Interviewer: The target is a replication initiation protein from Bacteroidota, and the site in question is made mostly of helices and loops.

Target sequence: MKCIVALLILFSLGSCSAQLEEKATTNPEAETEVLSEVEKHYQLNDTVHEASISKGSVSKGELIHGRIVPFSGKNFHYFDTTSYLADRGFTHQKVLETVLTAYEALDSLLPNRHFCLMECSHKHGGKLFPHRTHQNGLSVDFMMPKLKNGEAYYGLDDLGAQHYMLTFDKNGVYSDDTSVELDFNTIALHILQLQSAAKQNGLSIEKVIINTDLKDELFATENGKKLKASGIYVVRNLTPLINSLHDDHFHVDFRLE

Starting minibinder, 63 residues in three helices: MIELLRRLASLLFSNDDSSDEDLIELLQSAIDLISSDLSPPEREYQIQQFFTIFAKALRVRRR

Here is the predicted structure of the unmutated complex.
Amino acid sequence: MKCIVALLILFSLGSCSAQLEEKATTNPEAETEVLSEVEKHYQLNDTVHEASISKGSVSKGELIHGRIVPFSGKNFHYFDTTSYLADRGFTHQKVLETVLTAYEALDSLLPNRHFCLMECSHKHGGKLFPHRTHQNGLSVDFMMPKLKNGEAYYGLDDLGAQHYMLTFDKNGVYSDDTSVELDFNTIALHILQLQSAAKQNGLSIEKVIINTDLKDELFATENGKKLKASGIYVVRNLTPLINSLHDDHFHVDFRLE
Amino acid sequence: MIELLRRLASLLFSNDDSSDEDLIELLQSAIDLISSDLSPPEREYQIQQFFTIFAKALRVRRR
């Protein structure tokens, strides 16, 4: 007992000098540990070089040799660290290349705009609660960009999983702050860049799921008119519950060629 | 168990067969989640997502 206490005291005296230095840097260490967790998780999972295989369908499937998305890039970041660490940010390799190529195109077209990537698939595919799809690496959710008083707005971007709870009316107006609205022209532009990127990577867009009450505002925009003319399938009907879940993000199912 | 879930769905969403089926599926998945052997981060995340969807489902019902 007393010898163990003496050893702890002596070890604590050595740690006291380290603690004095550590006190001067404690806030950076906490931030470093958070960044280190997602970076470690990426490094542990960024080891696959074999061709990805998407088995079954988006609604009942598996993912073999899935690719983990980067937690962040030049103009985007993954929306939630807990989702990322829970292995919910995996895709087919061609889907990852498509997502990244589309963000690069958006960086060129909108050089000061930042985006959020939302949920993809589990590392090995299969059920991704609460999603009905996302089971084989070919489904991706994208956060809808926002405006506040006509300017790019990021104040809702770091809510994590709570972002799925947000509610926007048929005009894209945020329920809790009427000065905030969806940026429909940029949403349409993103979907068009995803189509172009998918074509480059041997994919097509199977469908886009957006709350059907938002479609009039979406298609009325400059890029929305191009989207409507593009032949991309945007869903026509959803059950009331499923529809209510798609006013804060849009969902894309890709198809392998 | 299915009959209890169907009665709960009727209380929350009434009369829309598609909404009842969606709600029963959601509740069944939540029961499976409670019974599952998930890692702590994944369990916390999925519980949070369940409540998020449930809150939105209640807003749809209040229309």

How should we read the results?

Designer: Every structure and outcome here is a computed prediction, untested by experiment. The starting design is the current lead, and it has no reliable placement on the target.

Interviewer: How does the binder fare with S19A+Y45E+I53V, in helices 2 and 3?

Designer: It is a predicted loss. Neither version docks convincingly, so contacts cannot explain it.

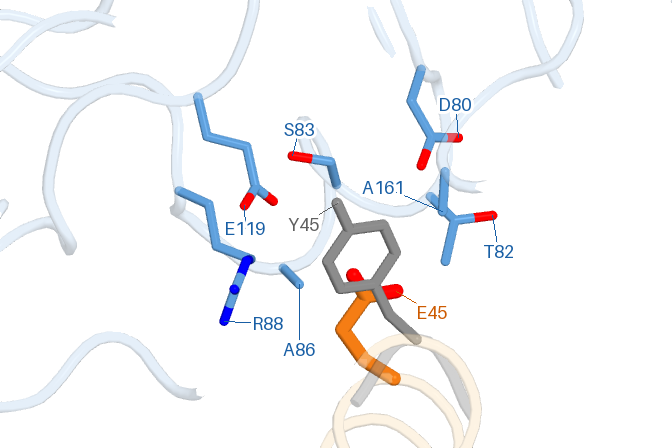
Y45E near target T82, R88 and E119, with the old side chain gray, the new one orange and target residues blue. These views use one predicted model apiece and draw its polar contacts as dashes; the description keeps to bonds found in a majority of the models.

Interviewer: And Q48M, in helix 3?

Designer: Predicted affinity is about the same. Replacing the amide with a hydrophobic side chain leaves the pose uncertain, and the edit is dropped.

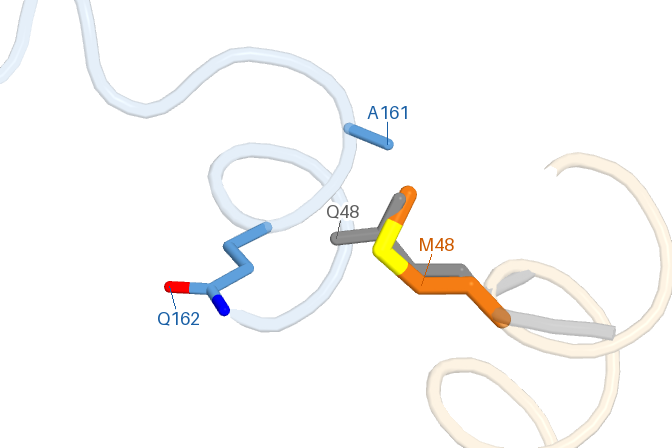
Q48M with target A161 and Q162.

Interviewer: What about L26A+Y45E+I53W+A57V?

Designer: That variant is inferior by the score. It resizes hydrophobic side chains in helices 2 and 3 and adds a charge, still without a dependable pose.

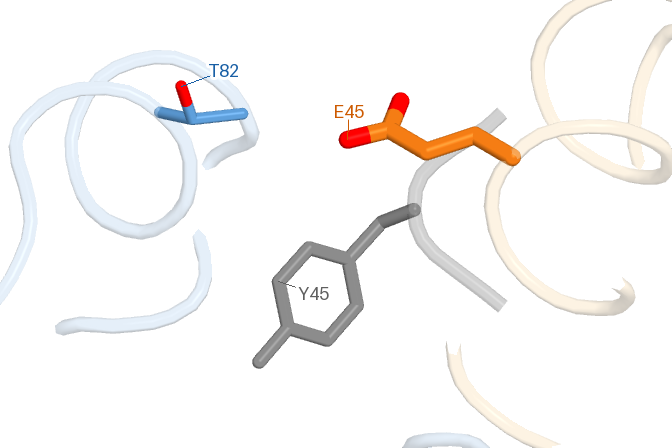
Y45E with target T82, the old binder overlaid on the new pose.

Interviewer: And S29Y+R59V+V60Y, on the same helices?

Designer: It is computed to be unfavorable. The added aromatic rings bring no settled interface.

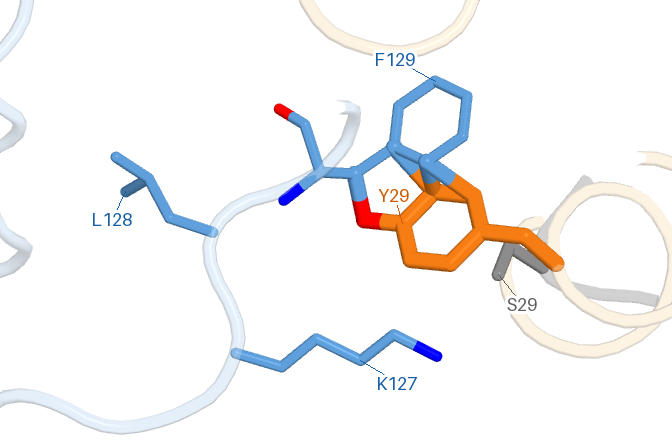
S29Y with target K127, L128 and F129.

Interviewer: What does D16E+S18W+E42F+Y45R do?

Designer: Predicted affinity is lower. The edits span a loop and two helices, and the placement is too uncertain to suggest a cause.

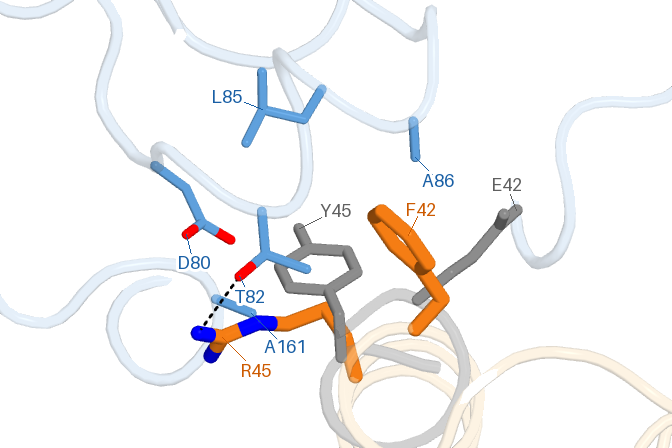
Y45R+E42F with target D80, T82 and A86, the old binder overlaid on the new pose.

Interviewer: How about S18Y+D22F+Q48E+K56R?

Designer: A predicted loss, again with no trustworthy contacts to interpret. The starting design remains the current lead.

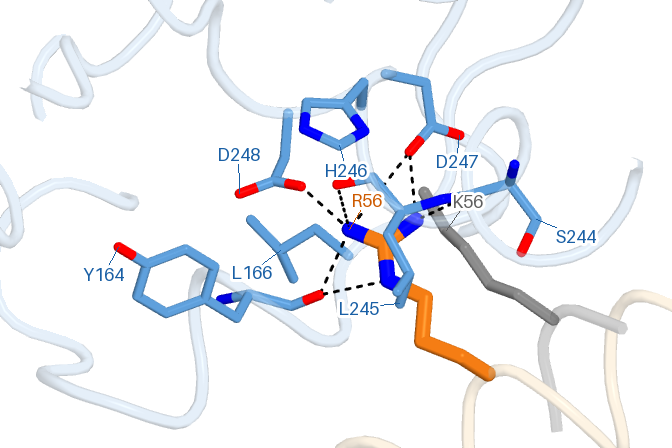
K56R with target Y164, D247 and D248.

Interviewer: And P41V, in helix 3?

Designer: This is a predicted gain and becomes the current lead. The binder now has a well-defined pose, with its V41 against target L85 and A86. Valine suits that small hydrophobic patch, and removing proline's backbone constraint may also help the helix settle.

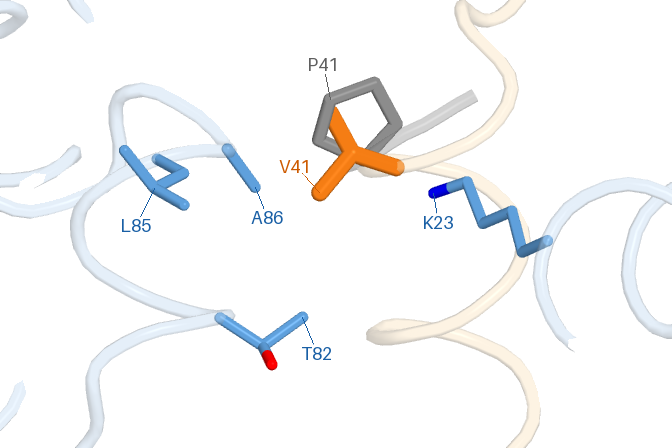
P41V with target T82, L85 and A86, the old binder overlaid on the new pose.

Interviewer: What happens with L26K+E42P+I47Q+K56Q?

Designer: Predicted affinity is far lower, and the pose becomes uncertain. In the current lead, binder L26 rests on target F129, and binder E42 on target A86. Binder K56 forms salt bridges with target D247 and D248 and hydrogen bonds to the target backbone. Glutamine lacks that charge, lysine at 26 is less hydrophobic, and proline may disturb helix 3. Any of these could contribute.

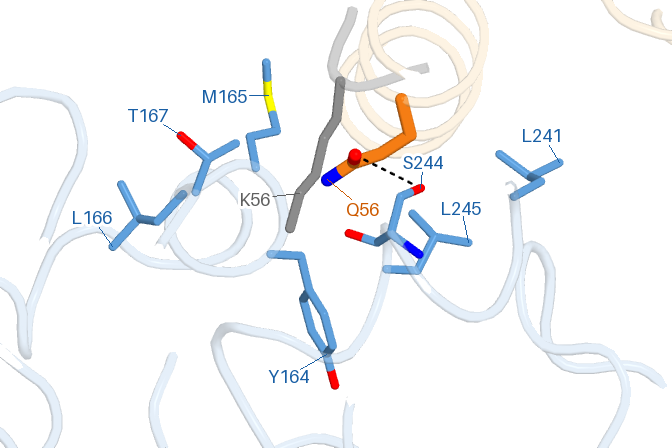
K56Q with target Y164, L166 and S244.

Interviewer: And L26E+Y45N+F50Q+F54L?

Designer: It is a large predicted loss, with no reliable docking. Binder L26 and F50 normally lie against target F129, while binder Y45 covers the patch around target T82 and R88 and hydrogen bonds to target E119. Making all three polar probably removes too much packing surface.

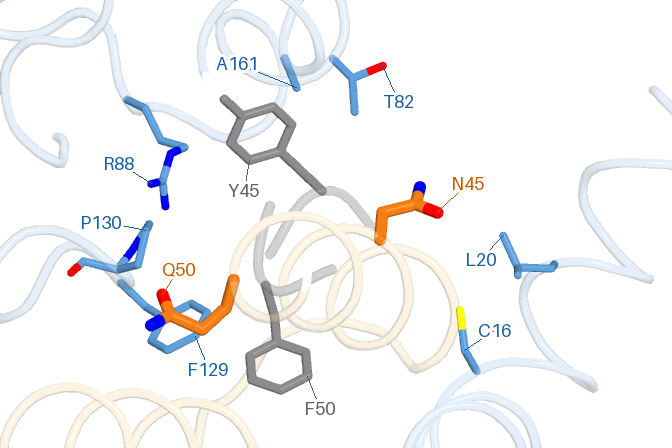
Y45N+F50Q with target T82, R88 and F129, the variant overlaid on the earlier design's pose.

Interviewer: What about Q46N, in helix 3?

Designer: It is superior by the score and is carried forward. The shorter amide keeps its contact with target F129 and adds a hydrogen bond to target R88, suggesting that its reach fits better. Elsewhere, binder Y45 picks up target D80, and binder T52 meets target Q162.

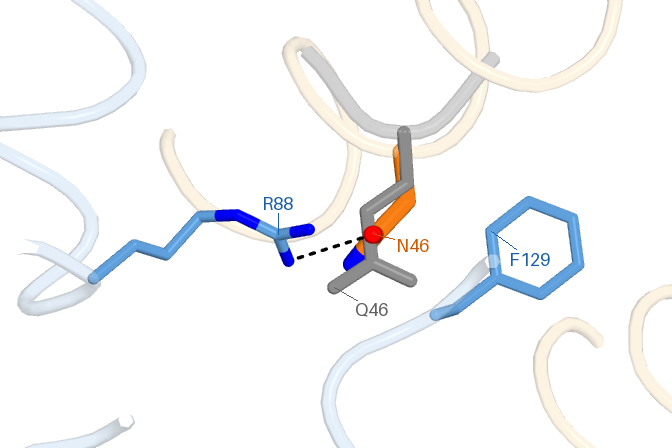
Q46N with target R88 and F129.

Interviewer: How does L8F+E42L+E44R+Q49R compare?

Designer: Predicted affinity is lower. Binder Q49 sits against target P130. Arginine there adds a salt bridge to target E119, but also brings positive charge close to target R88. Binder position 44 loses target T82, and position 42 only grazes target A86. Repulsion and lost packing may outweigh the new bridge.

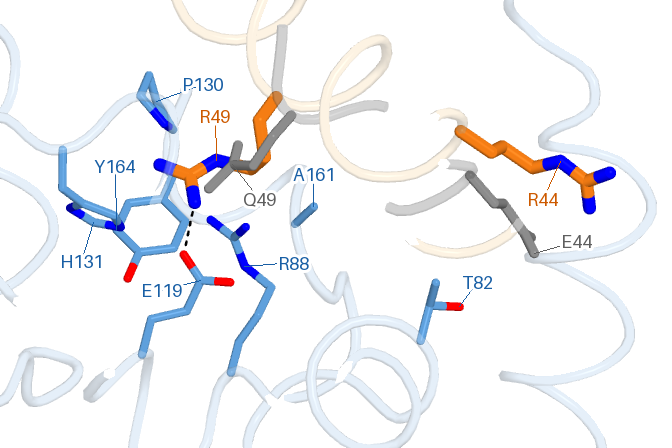
Q49R+E44R with target T82, R88, E119 and P130.

Interviewer: And E42A+Q49K+F50R?

Designer: That is computed to be strongly unfavorable, and the defined pose disappears. The old side chains touch target A86, P130 and F129, respectively. Plausibly, positive charge near target R88 and the loss of an aromatic partner for target F129 both hurt, though neither is isolated.

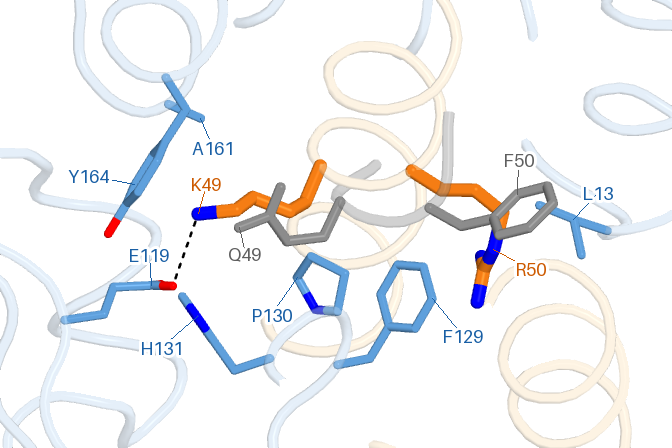
Q49K+F50R with target E119, F129 and P130.

Interviewer: What does L11E do, in helix 1?

Designer: It is about level by the score and is not kept. Neither side chain has a lasting target contact. Binder R59 loses its links to target S175 and D176, which suggests they matter little.

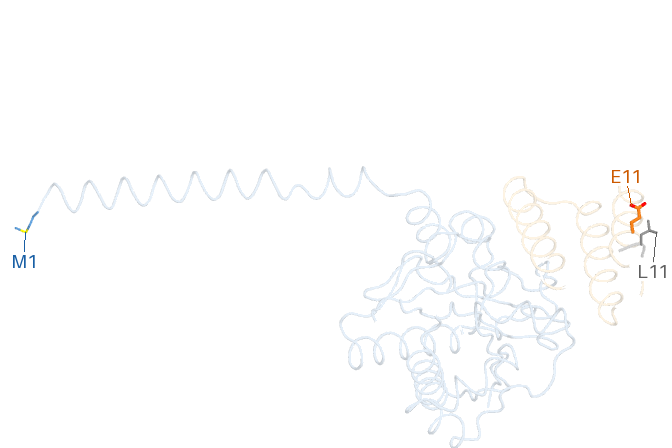
L11E with target M1.

Interviewer: And F51W, in helix 3?

Designer: Predicted affinity is essentially unchanged, so the current lead stays. Neither ring engages the target steadily, which may be why the extra bulk is tolerated.

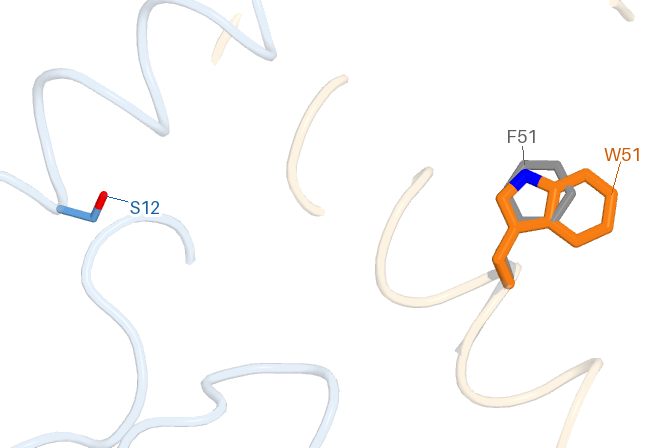
F51W with target S12.

Interviewer: How about D32E+Y45M+T52S?

Designer: Predicted affinity is higher, making this the current lead. Binder M45 gives up tyrosine's hydrogen bond to target E119, but keeps target D80, T82, S83 and R88 and adds A86. Binder S52 loses packing against target Q162 and Y164, retains target M165, and hydrogen bonds to the backbone of target A161. Binder position 32 has no stable contact either way. A flexible methionine and a smaller hydroxyl side chain may seat helix 3 better, but the credit belongs to the set.

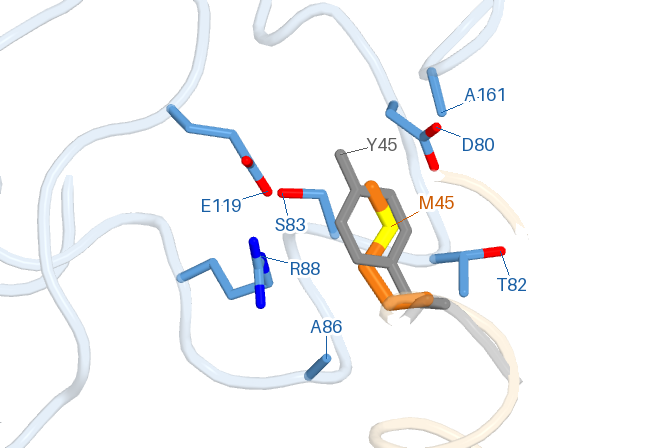
Y45M with target D80, T82, A86, R88 and E119.

Interviewer: And S19I+A30L+M45S+N46E?

Designer: That variant is far inferior by the score. Serine at binder 45 retains only target T82 from methionine's broad patch, and binder L30 merely brushes target F129, where alanine packs. Binder E46 turns the hydrogen bond with target R88 into a salt bridge, which apparently cannot make up for the lost packing.

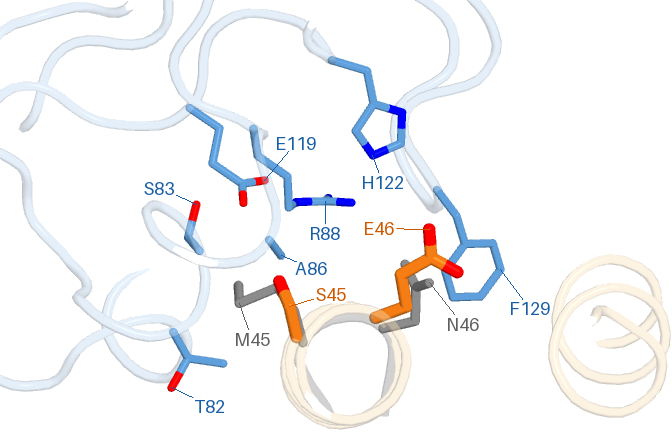
M45S+N46E with target T82, R88 and F129.

Interviewer: What about L8I+F13K+S29G+L33A?

Designer: It is computed to be favorable and is kept. The helix 1 positions, 8 and 13, have no persistent target contact. In binder helix 2, G29 touches target F129 less than serine does, while A33 still packs there. Binder E32 gains a salt bridge to target K127, although binder E42 moves near the like-charged target D87. Smaller side chains may let helix 2 fit more snugly, but no single edit is isolated.

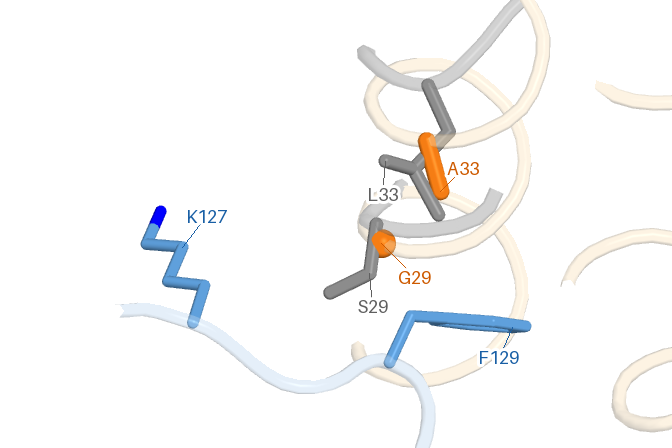
S29G+L33A with target K127 and F129.

Interviewer: Which design is best overall?

Designer: That last variant, which carries L8I+F13K+S29G+D32E+L33A+P41V+Y45M+Q46N+T52S. Its predicted affinity is far higher than the starting design's, and its interface is modelled with confidence.

Final sequence: MIELLRRIASLLKSNDDSSDEDLIELLQGAIEAISSDLSPVEREMNIQQFFSIFAKALRVRRR

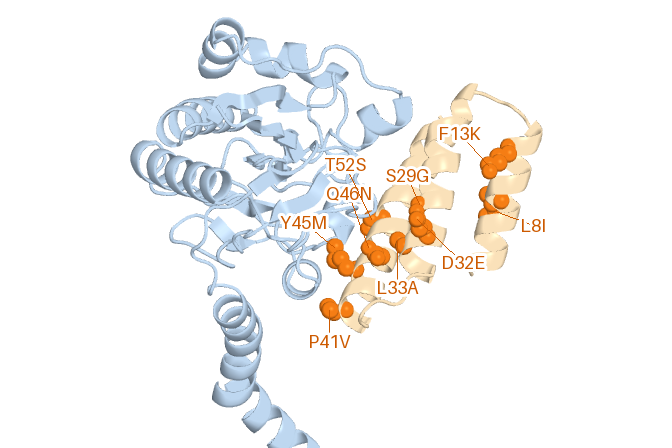
The final complex, with the target pale blue, the binder pale orange and side chains that differ from the start as orange spheres.

Interviewer: So what does this target want from a binder?

Designer: The predictions favor helix 3 as the main contact surface. It offers valine at 41 for target L85 and A86, a long hydrophobic methionine at 45 for the patch around target T82, and a short amide at 46 for target R88. Further along, neutral binder Q49 hydrogen bonds to target E119, and binder S52 to the target backbone. Binder I53 packs against target P130, Y164 and L245, while binder K56 pairs with target D247 and D248.

Target F129 is best surrounded by nonpolar side chains: binder L26 and F50, with small alanines at 30 and 33. Acidic residues on helix 2 complete the modelled interface, binder D22 and E25 meeting target R132, and binder E32 meeting target K127.

The predictions disfavor polar replacements at binder 26 and 50, short polar side chains at 45, positive charge at 49 and loss of the lysine at 56. Each of those warnings comes from combined edits, so its individual weight is uncertain.